Scientist: The target is a glyoxalase-related protein domain-containing protein from Rhodobacterales.

Target sequence: MTRGEAKARARAMRDIAAKMGERLSQGAALDRVARDAGHRDWNAMSATLTDGWTVPDRVTGRYLGQPFTAKVLEARTVRPGWTRLCLVLDKPVDAVQFESFSSLRHRVTGTVGPKGTSAEKTSDGTPHLLIDL

Starting binder: SNKYLGYEAVLQIILVLKDLSADPEIEAEFLKFLREELKKRGKTLDNVTSKQFLEIYDEFLPKIGQ

Computed backbone of the complex, before any changes:
Amino acid sequence: MTRGEAKARARAMRDIAAKMGERLSQGAALDRVARDAGHRDWNAMSATLTDGWTVPDRVTGRYLGQPFTAKVLEARTVRPGWTRLCLVLDKPVDAVQFESFSSLRHRVTGTVGPKGTSAEKTSDGTPHLLIDL
Amino acid sequence: SNKYLGYEAVLQIILVLKDLSADPEIEAEFLKFLREELKKRGKTLDNVTSKQFLEIYDEFLPKIGQ
């Protein structure tokens, strides 16, 4: 989970509390986010967080080792620190790397974590998608 | 089974309220119910457990016909 994502969750909890007619301080909301993530409090959690990147309109990276430039068509947070991306590539990449056949793709998807690497991996553990942060 | 199972309480609360916000009347009724149930259990949004929140949500659903 990035620092920005943790603060966004705390804000969402405070908005819900306000709609319910209750007060929830920013400190209490952040402490709740931290406890749910397995930390003692916000101070303990924030010491482990990175300033995560905000998903820009355009990204560069590698897909199956192939460099690309792309527009971000969709970005959806699926878990703390993890974003499902759908990218429209400026130039297609070959999704099949071992036959005379090619399968050119103009769109790629991946679930990308705080370090810009995808959860989706090849059998040797190499992430399918790497985003240059 | 409940589609919110496996999430931590903060995320469950956020996702439930996001889903209910599609109908503002249902969202408002749930927020009233949630406030009363939390009070009854001596809990707040700050300390309600995942189990308790899902129990409250499951008790609410039959009251509105889903």

All the structures here, and the effects judged from their interfaces, are computed rather than measured.

The first trial is V10Y, in the binder's first helix. What does the valine touch, and how does tyrosine compare?

Colleague: V10 sits against the target's M13, R32, V33 and D36, and its backbone hydrogen-bonds to D36. Tyrosine is predicted to destabilize the complex severely. The variant has no reliable placement, so its contacts are unknown, but the ring is probably too large for this space.

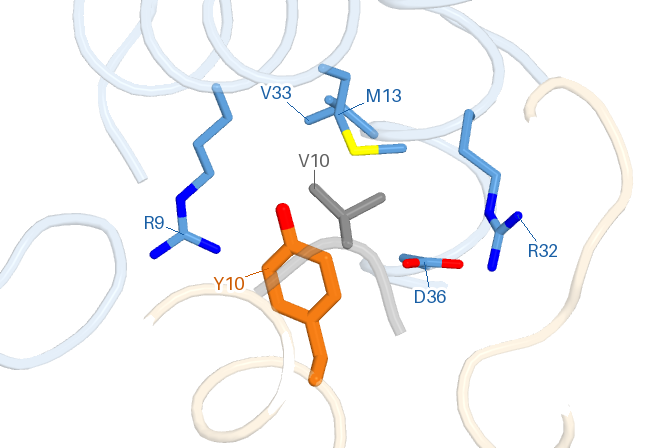
V10Y laid onto the reference pose, with the old side chain in gray, the new one in orange and target residues including M13, V33 and D36 in blue. Here and below, any dashes link polar atoms that lie close in one sampled model; the description keeps to bonds found in a majority of the models.

Scientist: With the starting binder as the reference, what about L45E?

Colleague: This loop leucine rests on the target's I16, A17 and M20, with a backbone hydrogen bond to R32. Predicted affinity is far lower with glutamate. No dependable pose emerges, and the likely cost is putting a charge against a hydrophobic patch.

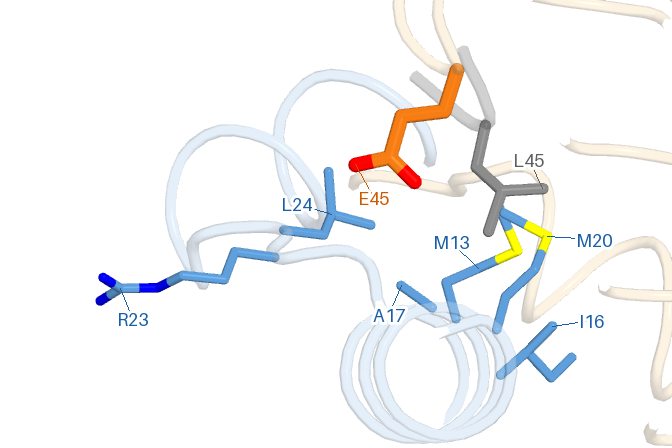
L45E overlaid on the reference pose, near target I16, A17 and M20.

Scientist: I14M exchanges one hydrophobic side chain for another. How does it fare?

Colleague: I14, in the first helix, contacts the target's R9, A12 and M13. Methionine comes out far behind in the prediction, with its position uncertain. Perhaps the site needs isoleucine's compact, branched shape as well as its greasiness.

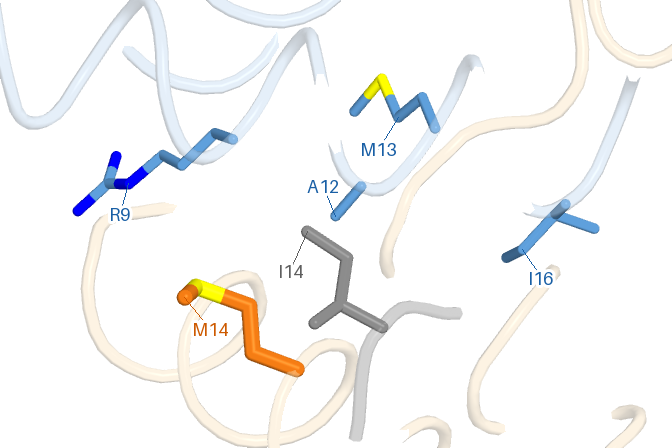
I14M beside target R9, A12, M13 and I16.

Scientist: And trimming a binder loop residue with V48A?

Colleague: V48 hydrogen-bonds to target R32 through its backbone. The mutation is predicted to be very damaging, and leaves the binding arrangement unclear. Alanine has the same backbone, so that contact doesn't explain the result; valine may help hold the loop in shape.

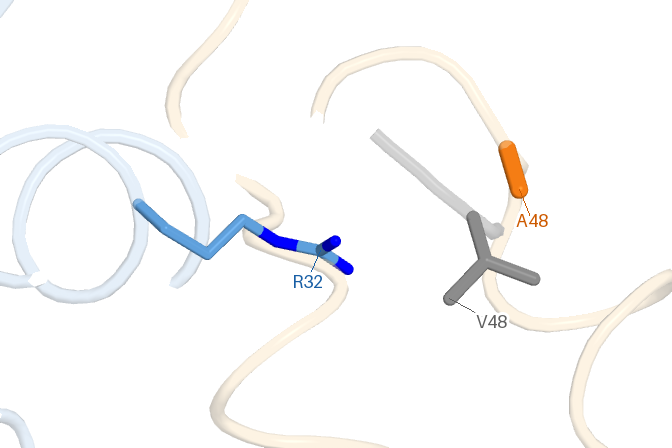
V48A placed on the reference pose, with target R32.

Scientist: What happens next door, with N47S?

Colleague: The binder's N47 only grazes target R32. With serine, predicted affinity decreases sharply, and the binder cannot be placed with confidence. So faint a contact hardly accounts for that, though a role in shaping the loop might.

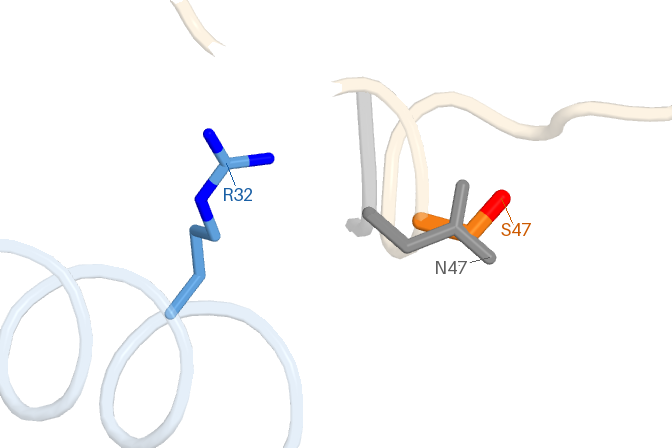
N47S superimposed on the reference pose, next to target R32.

Scientist: How about R35Y, in the binder's second helix?

Colleague: That arginine lies against target M20 and hydrogen-bonds to its backbone. Tyrosine is predicted to destabilize the complex greatly. There is no trustworthy pose to inspect, but a rigid aromatic ring may fit poorly here.

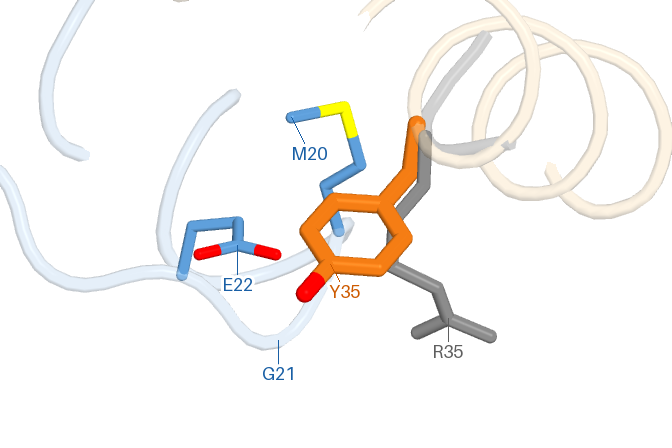
Binder mutation R35Y laid onto the reference pose, with target M20, G21 and E22.

Scientist: Back in the loop, what does D46Y do?

Colleague: D46 makes backbone hydrogen bonds to the target's R32 and R35, plus a salt bridge with that same R35. Tyrosine falls far behind in the prediction, with no settled pose. Either the lost charge or the added bulk could be responsible, and this trial cannot separate them.

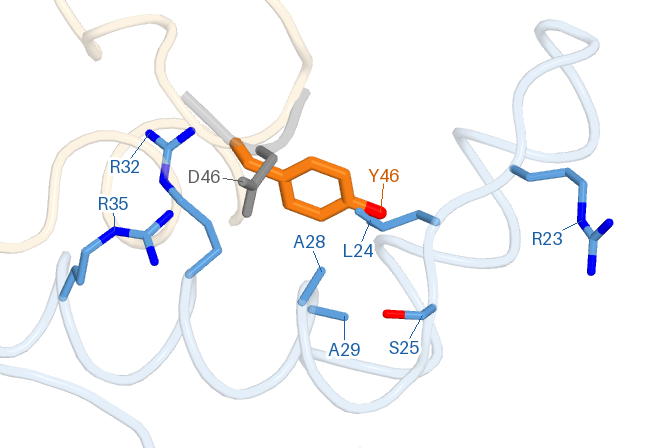
D46Y overlaid on the reference pose, among target residues including L24, A28, R32 and R35.

Scientist: N47D keeps the side chain's shape and adds a negative charge. What follows?

Colleague: The asparagine, again, just brushes target R32. Aspartate is predicted to be highly damaging, despite the nearby arginine. Its placement is doubtful and the contacts offer no explanation, although the neutral amide might matter within the binder.

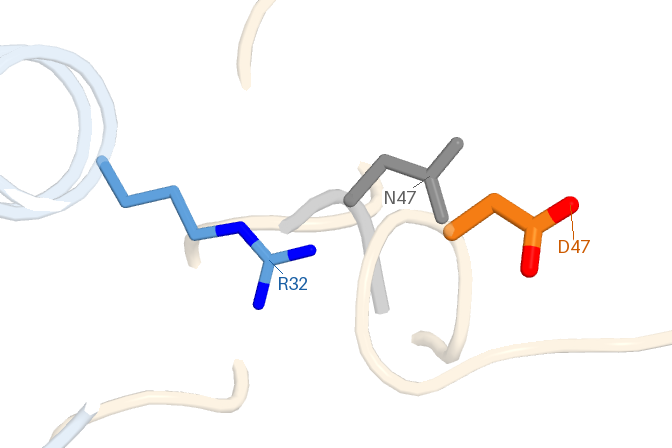
N47D alongside target R32.

Scientist: What about V10N, which stays close to valine's size?

Colleague: It replaces the side chain nestled among the target's M13, R32, V33 and D36. Predicted affinity is much lower, and no reliable arrangement appears. I infer that a polar amide is a poor partner for the nonpolar M13 and V33.

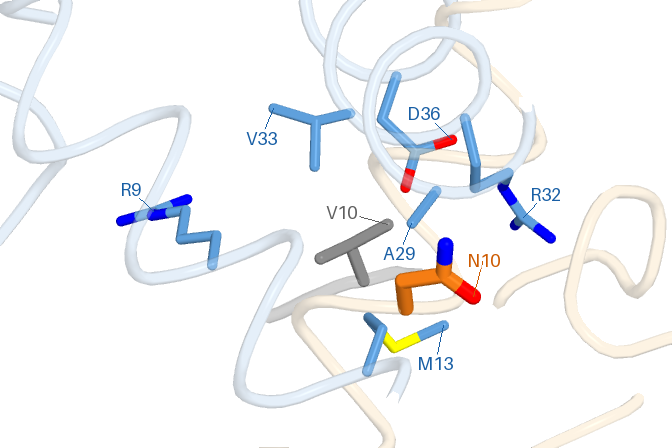
V10N set on the reference pose, with target residues including M13, R32, V33 and D36.

Scientist: And D46L?

Colleague: This removes the aspartate that pairs with target R35 and whose backbone bonds to target R32 and R35. Leucine is predicted to stabilize the complex, and this variant becomes the reference. The salt bridge goes, the backbone bonds stay, and the side chain now meets the target's L24 and A28. That hydrophobic contact apparently outweighs the charge pair, which suggests tyrosine's problem was its size or shape.

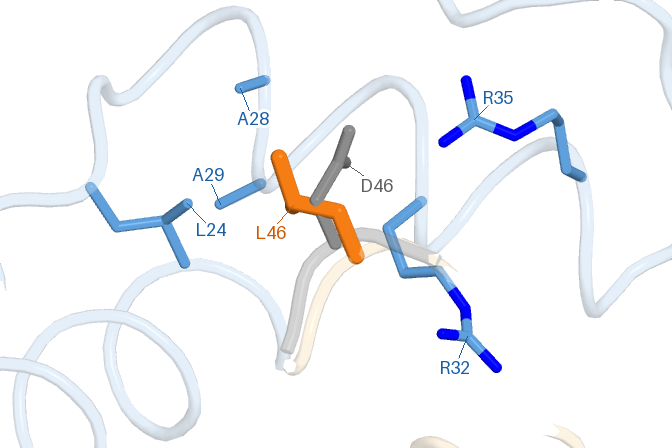
D46L with target L24, A28, A29, R32 and R35.

Scientist: From that reference, how does L46F compare?

Colleague: Phenylalanine takes the place of the leucine lying on target L24 and A28. Predicted affinity decreases steeply, and the pose becomes uncertain. Together with tyrosine, this suggests the patch does not accommodate an aromatic ring.

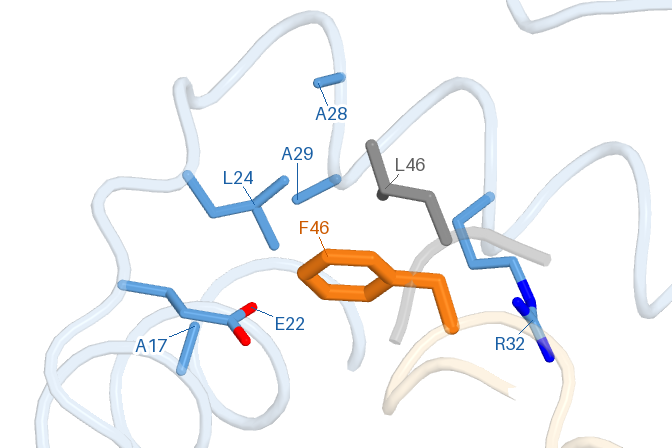
L46F near target residues including L24, A28 and R32.

Scientist: What does the prediction make of V10Q?

Colleague: Valine still touches the target's M13, R32, V33 and D36. Glutamine comes out behind. It keeps contact with M13 and V33 and the backbone bond to D36, but no longer packs against R32 or D36, and the binder's A9 loses its own backbone bond to D36. As with tyrosine and asparagine, a larger or more polar residue seems to spoil a close fit.

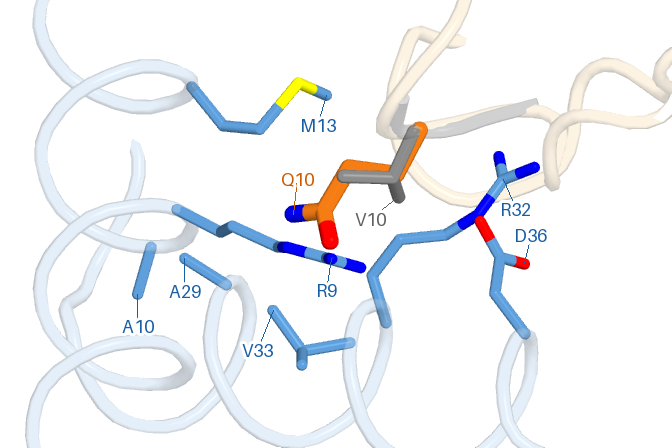
V10Q amid target residues including M13, R32, V33 and D36.

Scientist: And R35V in the binder?

Colleague: The arginine offers packing against target M20 and a hydrogen bond to its backbone. Valine is predicted to be tolerated, with essentially no change, so the reference keeps arginine. Valine retains the packing without the hydrogen bond. That bond therefore looks dispensable, and its loss is unlikely to explain the tyrosine result at this position.

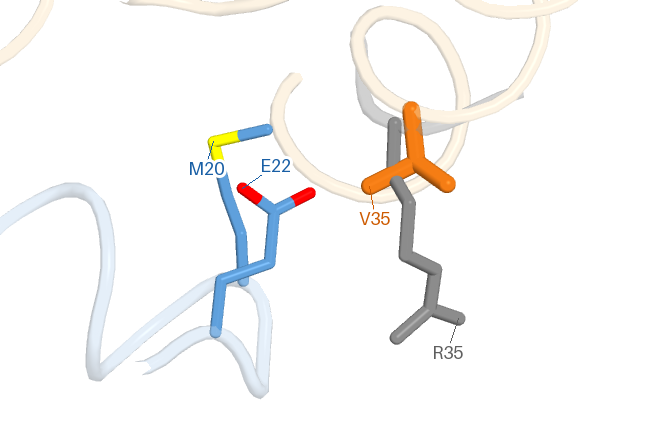
Binder mutation R35V beside target M20 and E22.

Scientist: What about E8N, in the loop just before the binder's first helix?

Colleague: In the current reference, E8 forms a salt bridge with target R9 and leans on D36. Predicted affinity increases with asparagine, so the reference now carries both E8N and D46L. N8 gives up the salt bridge, stays against target D36 and gains a hydrogen bond to its backbone. That bond may help, as may removing a negative charge beside an aspartate.

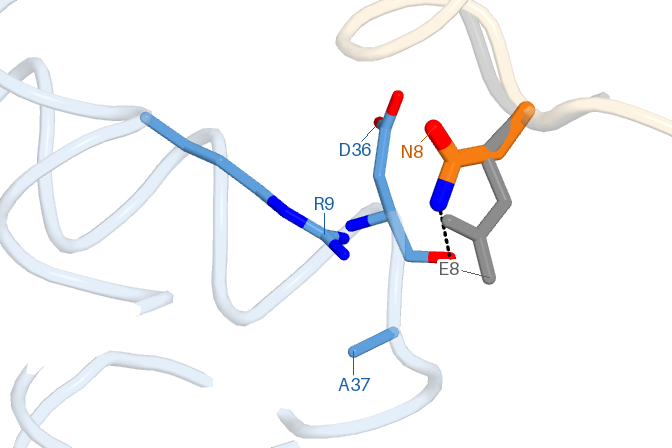
E8N with target R9, D36 and A37.

Scientist: How does L45E behave in this new background?

Colleague: L45 still covers the target's I16, A17 and M20, its backbone bonded to R32. Glutamate is again predicted to be very damaging, with no credible pose. The changes elsewhere do not seem to relax the need for a nonpolar side chain here.

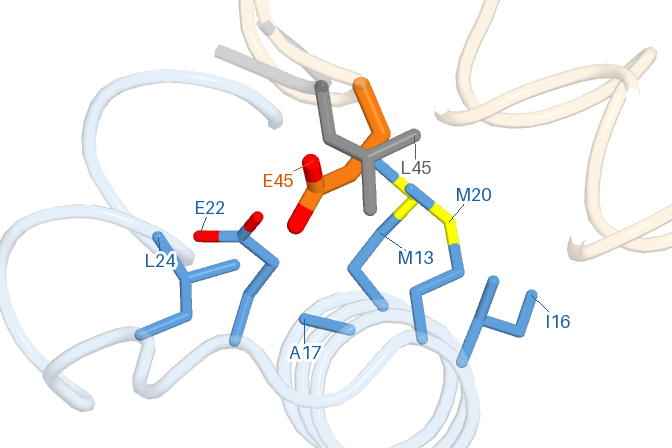
L45E laid onto the updated reference pose, near target I16, A17 and M20.

Scientist: And L46M, with its flexible, unbranched side chain?

Colleague: In this reference, L46 contacts target L24 and A28, and its backbone bonds only to R32. Predicted affinity is lower with methionine. It keeps all of those interactions and also packs against R32, so lost contacts are not the explanation. Possibly the more flexible chain costs more to hold in place.

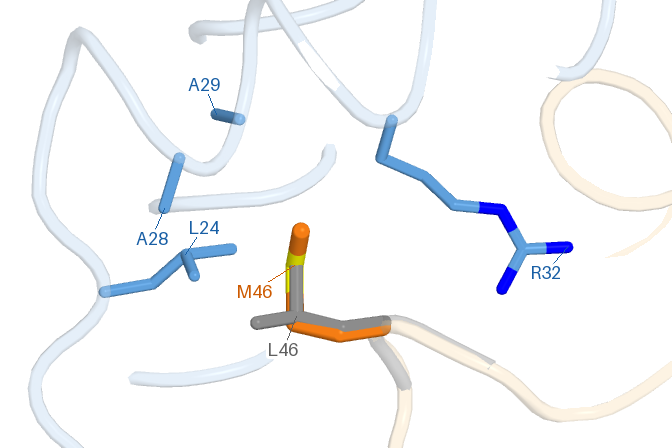
L46M with target L24, A28, A29 and R32, the reference binder laid onto the new pose.

Scientist: What comes of N47F?

Colleague: The binder's asparagine makes only glancing contact with target R32. Phenylalanine is predicted to destabilize the complex. It merely skims the target's R32 and R35, which explains little. Serine, aspartate and phenylalanine all trail asparagine, consistent with its supporting the loop's conformation.

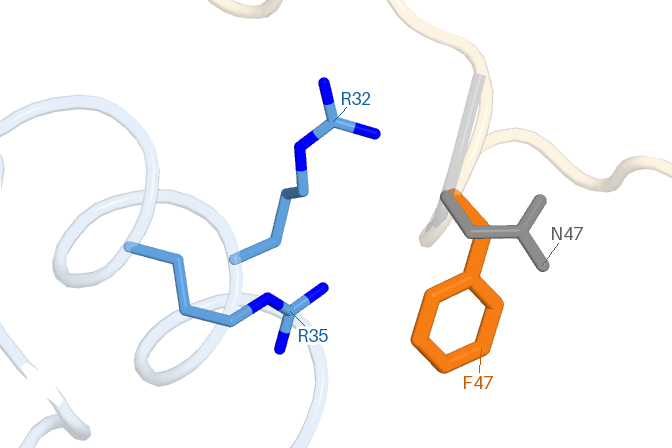
N47F with target R32 and R35, the reference binder superimposed on the new pose.

Scientist: How about L31F, in the binder's second helix?

Colleague: L31 lies against the target's K19 and M20. Phenylalanine comes out far behind in the prediction. It touches the same residues, but elsewhere the binder's I14 loses contact with target M13. The larger ring may shift how the helices sit on the target.

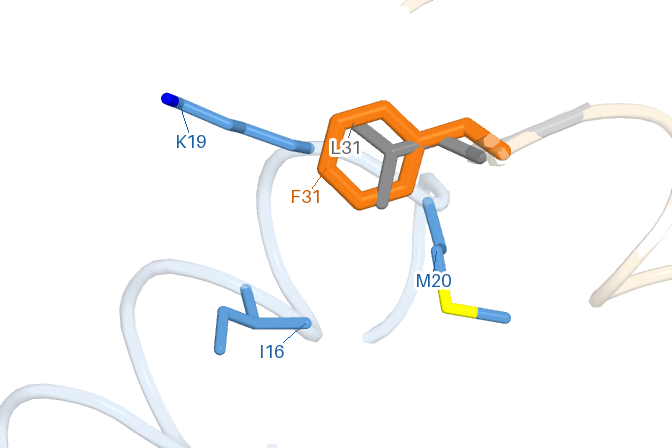
L31F next to target I16, K19 and M20.

Scientist: Which design ranks best overall?

Colleague: The one carrying E8N and D46L, whose predicted affinity is far higher than the starting binder's and whose interface is modelled with confidence.

Its sequence is: SNKYLGYNAVLQIILVLKDLSADPEIEAEFLKFLREELKKRGKTLLNVTSKQFLEIYDEFLPKIGQ

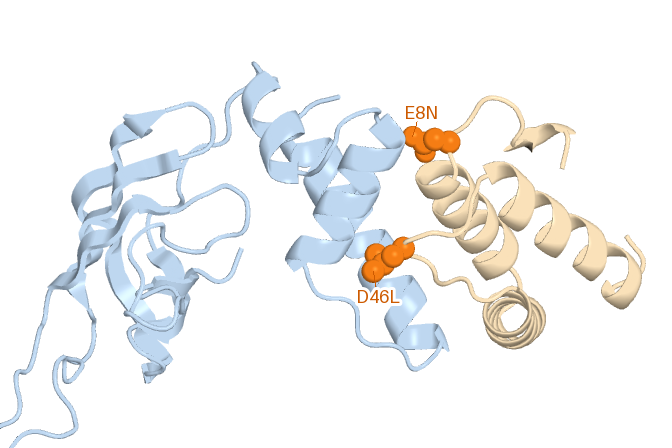
The whole final complex, with the target in pale blue, the binder in pale orange and the side chains that differ from the start as orange spheres.

Scientist: So what does this target want from a binder?

Colleague: The predictions favor closely fitted aliphatic side chains over the target's helical surface around M13, I16, M20 and V33. In the binder, that means a small, branched valine at 10, isoleucine at 14 and leucines at 31 and 45. The binder's L11, I13, L17 and L34 add packing, and its E27 pairs with target K19, though none of these is varied here. At binder position 46, leucine against target L24 and A28 is preferred to a salt bridge.

Among polar contacts, the predictions favor a neutral asparagine at binder position 8. They also retain hydrogen bonds from the backbone of binder A9 and V10 to target D36, and from that of binder L45, L46 and V48 to target R32. The binder's N47 and V48 are best kept, perhaps for the loop's shape, while its position 35 accepts arginine or valine.

They disfavor aromatic rings at binder positions 10, 31, 35, 46 and 47, polar amides at 10, a negative charge at 45 or 47, and methionine in place of the branched residues at 14 and 46.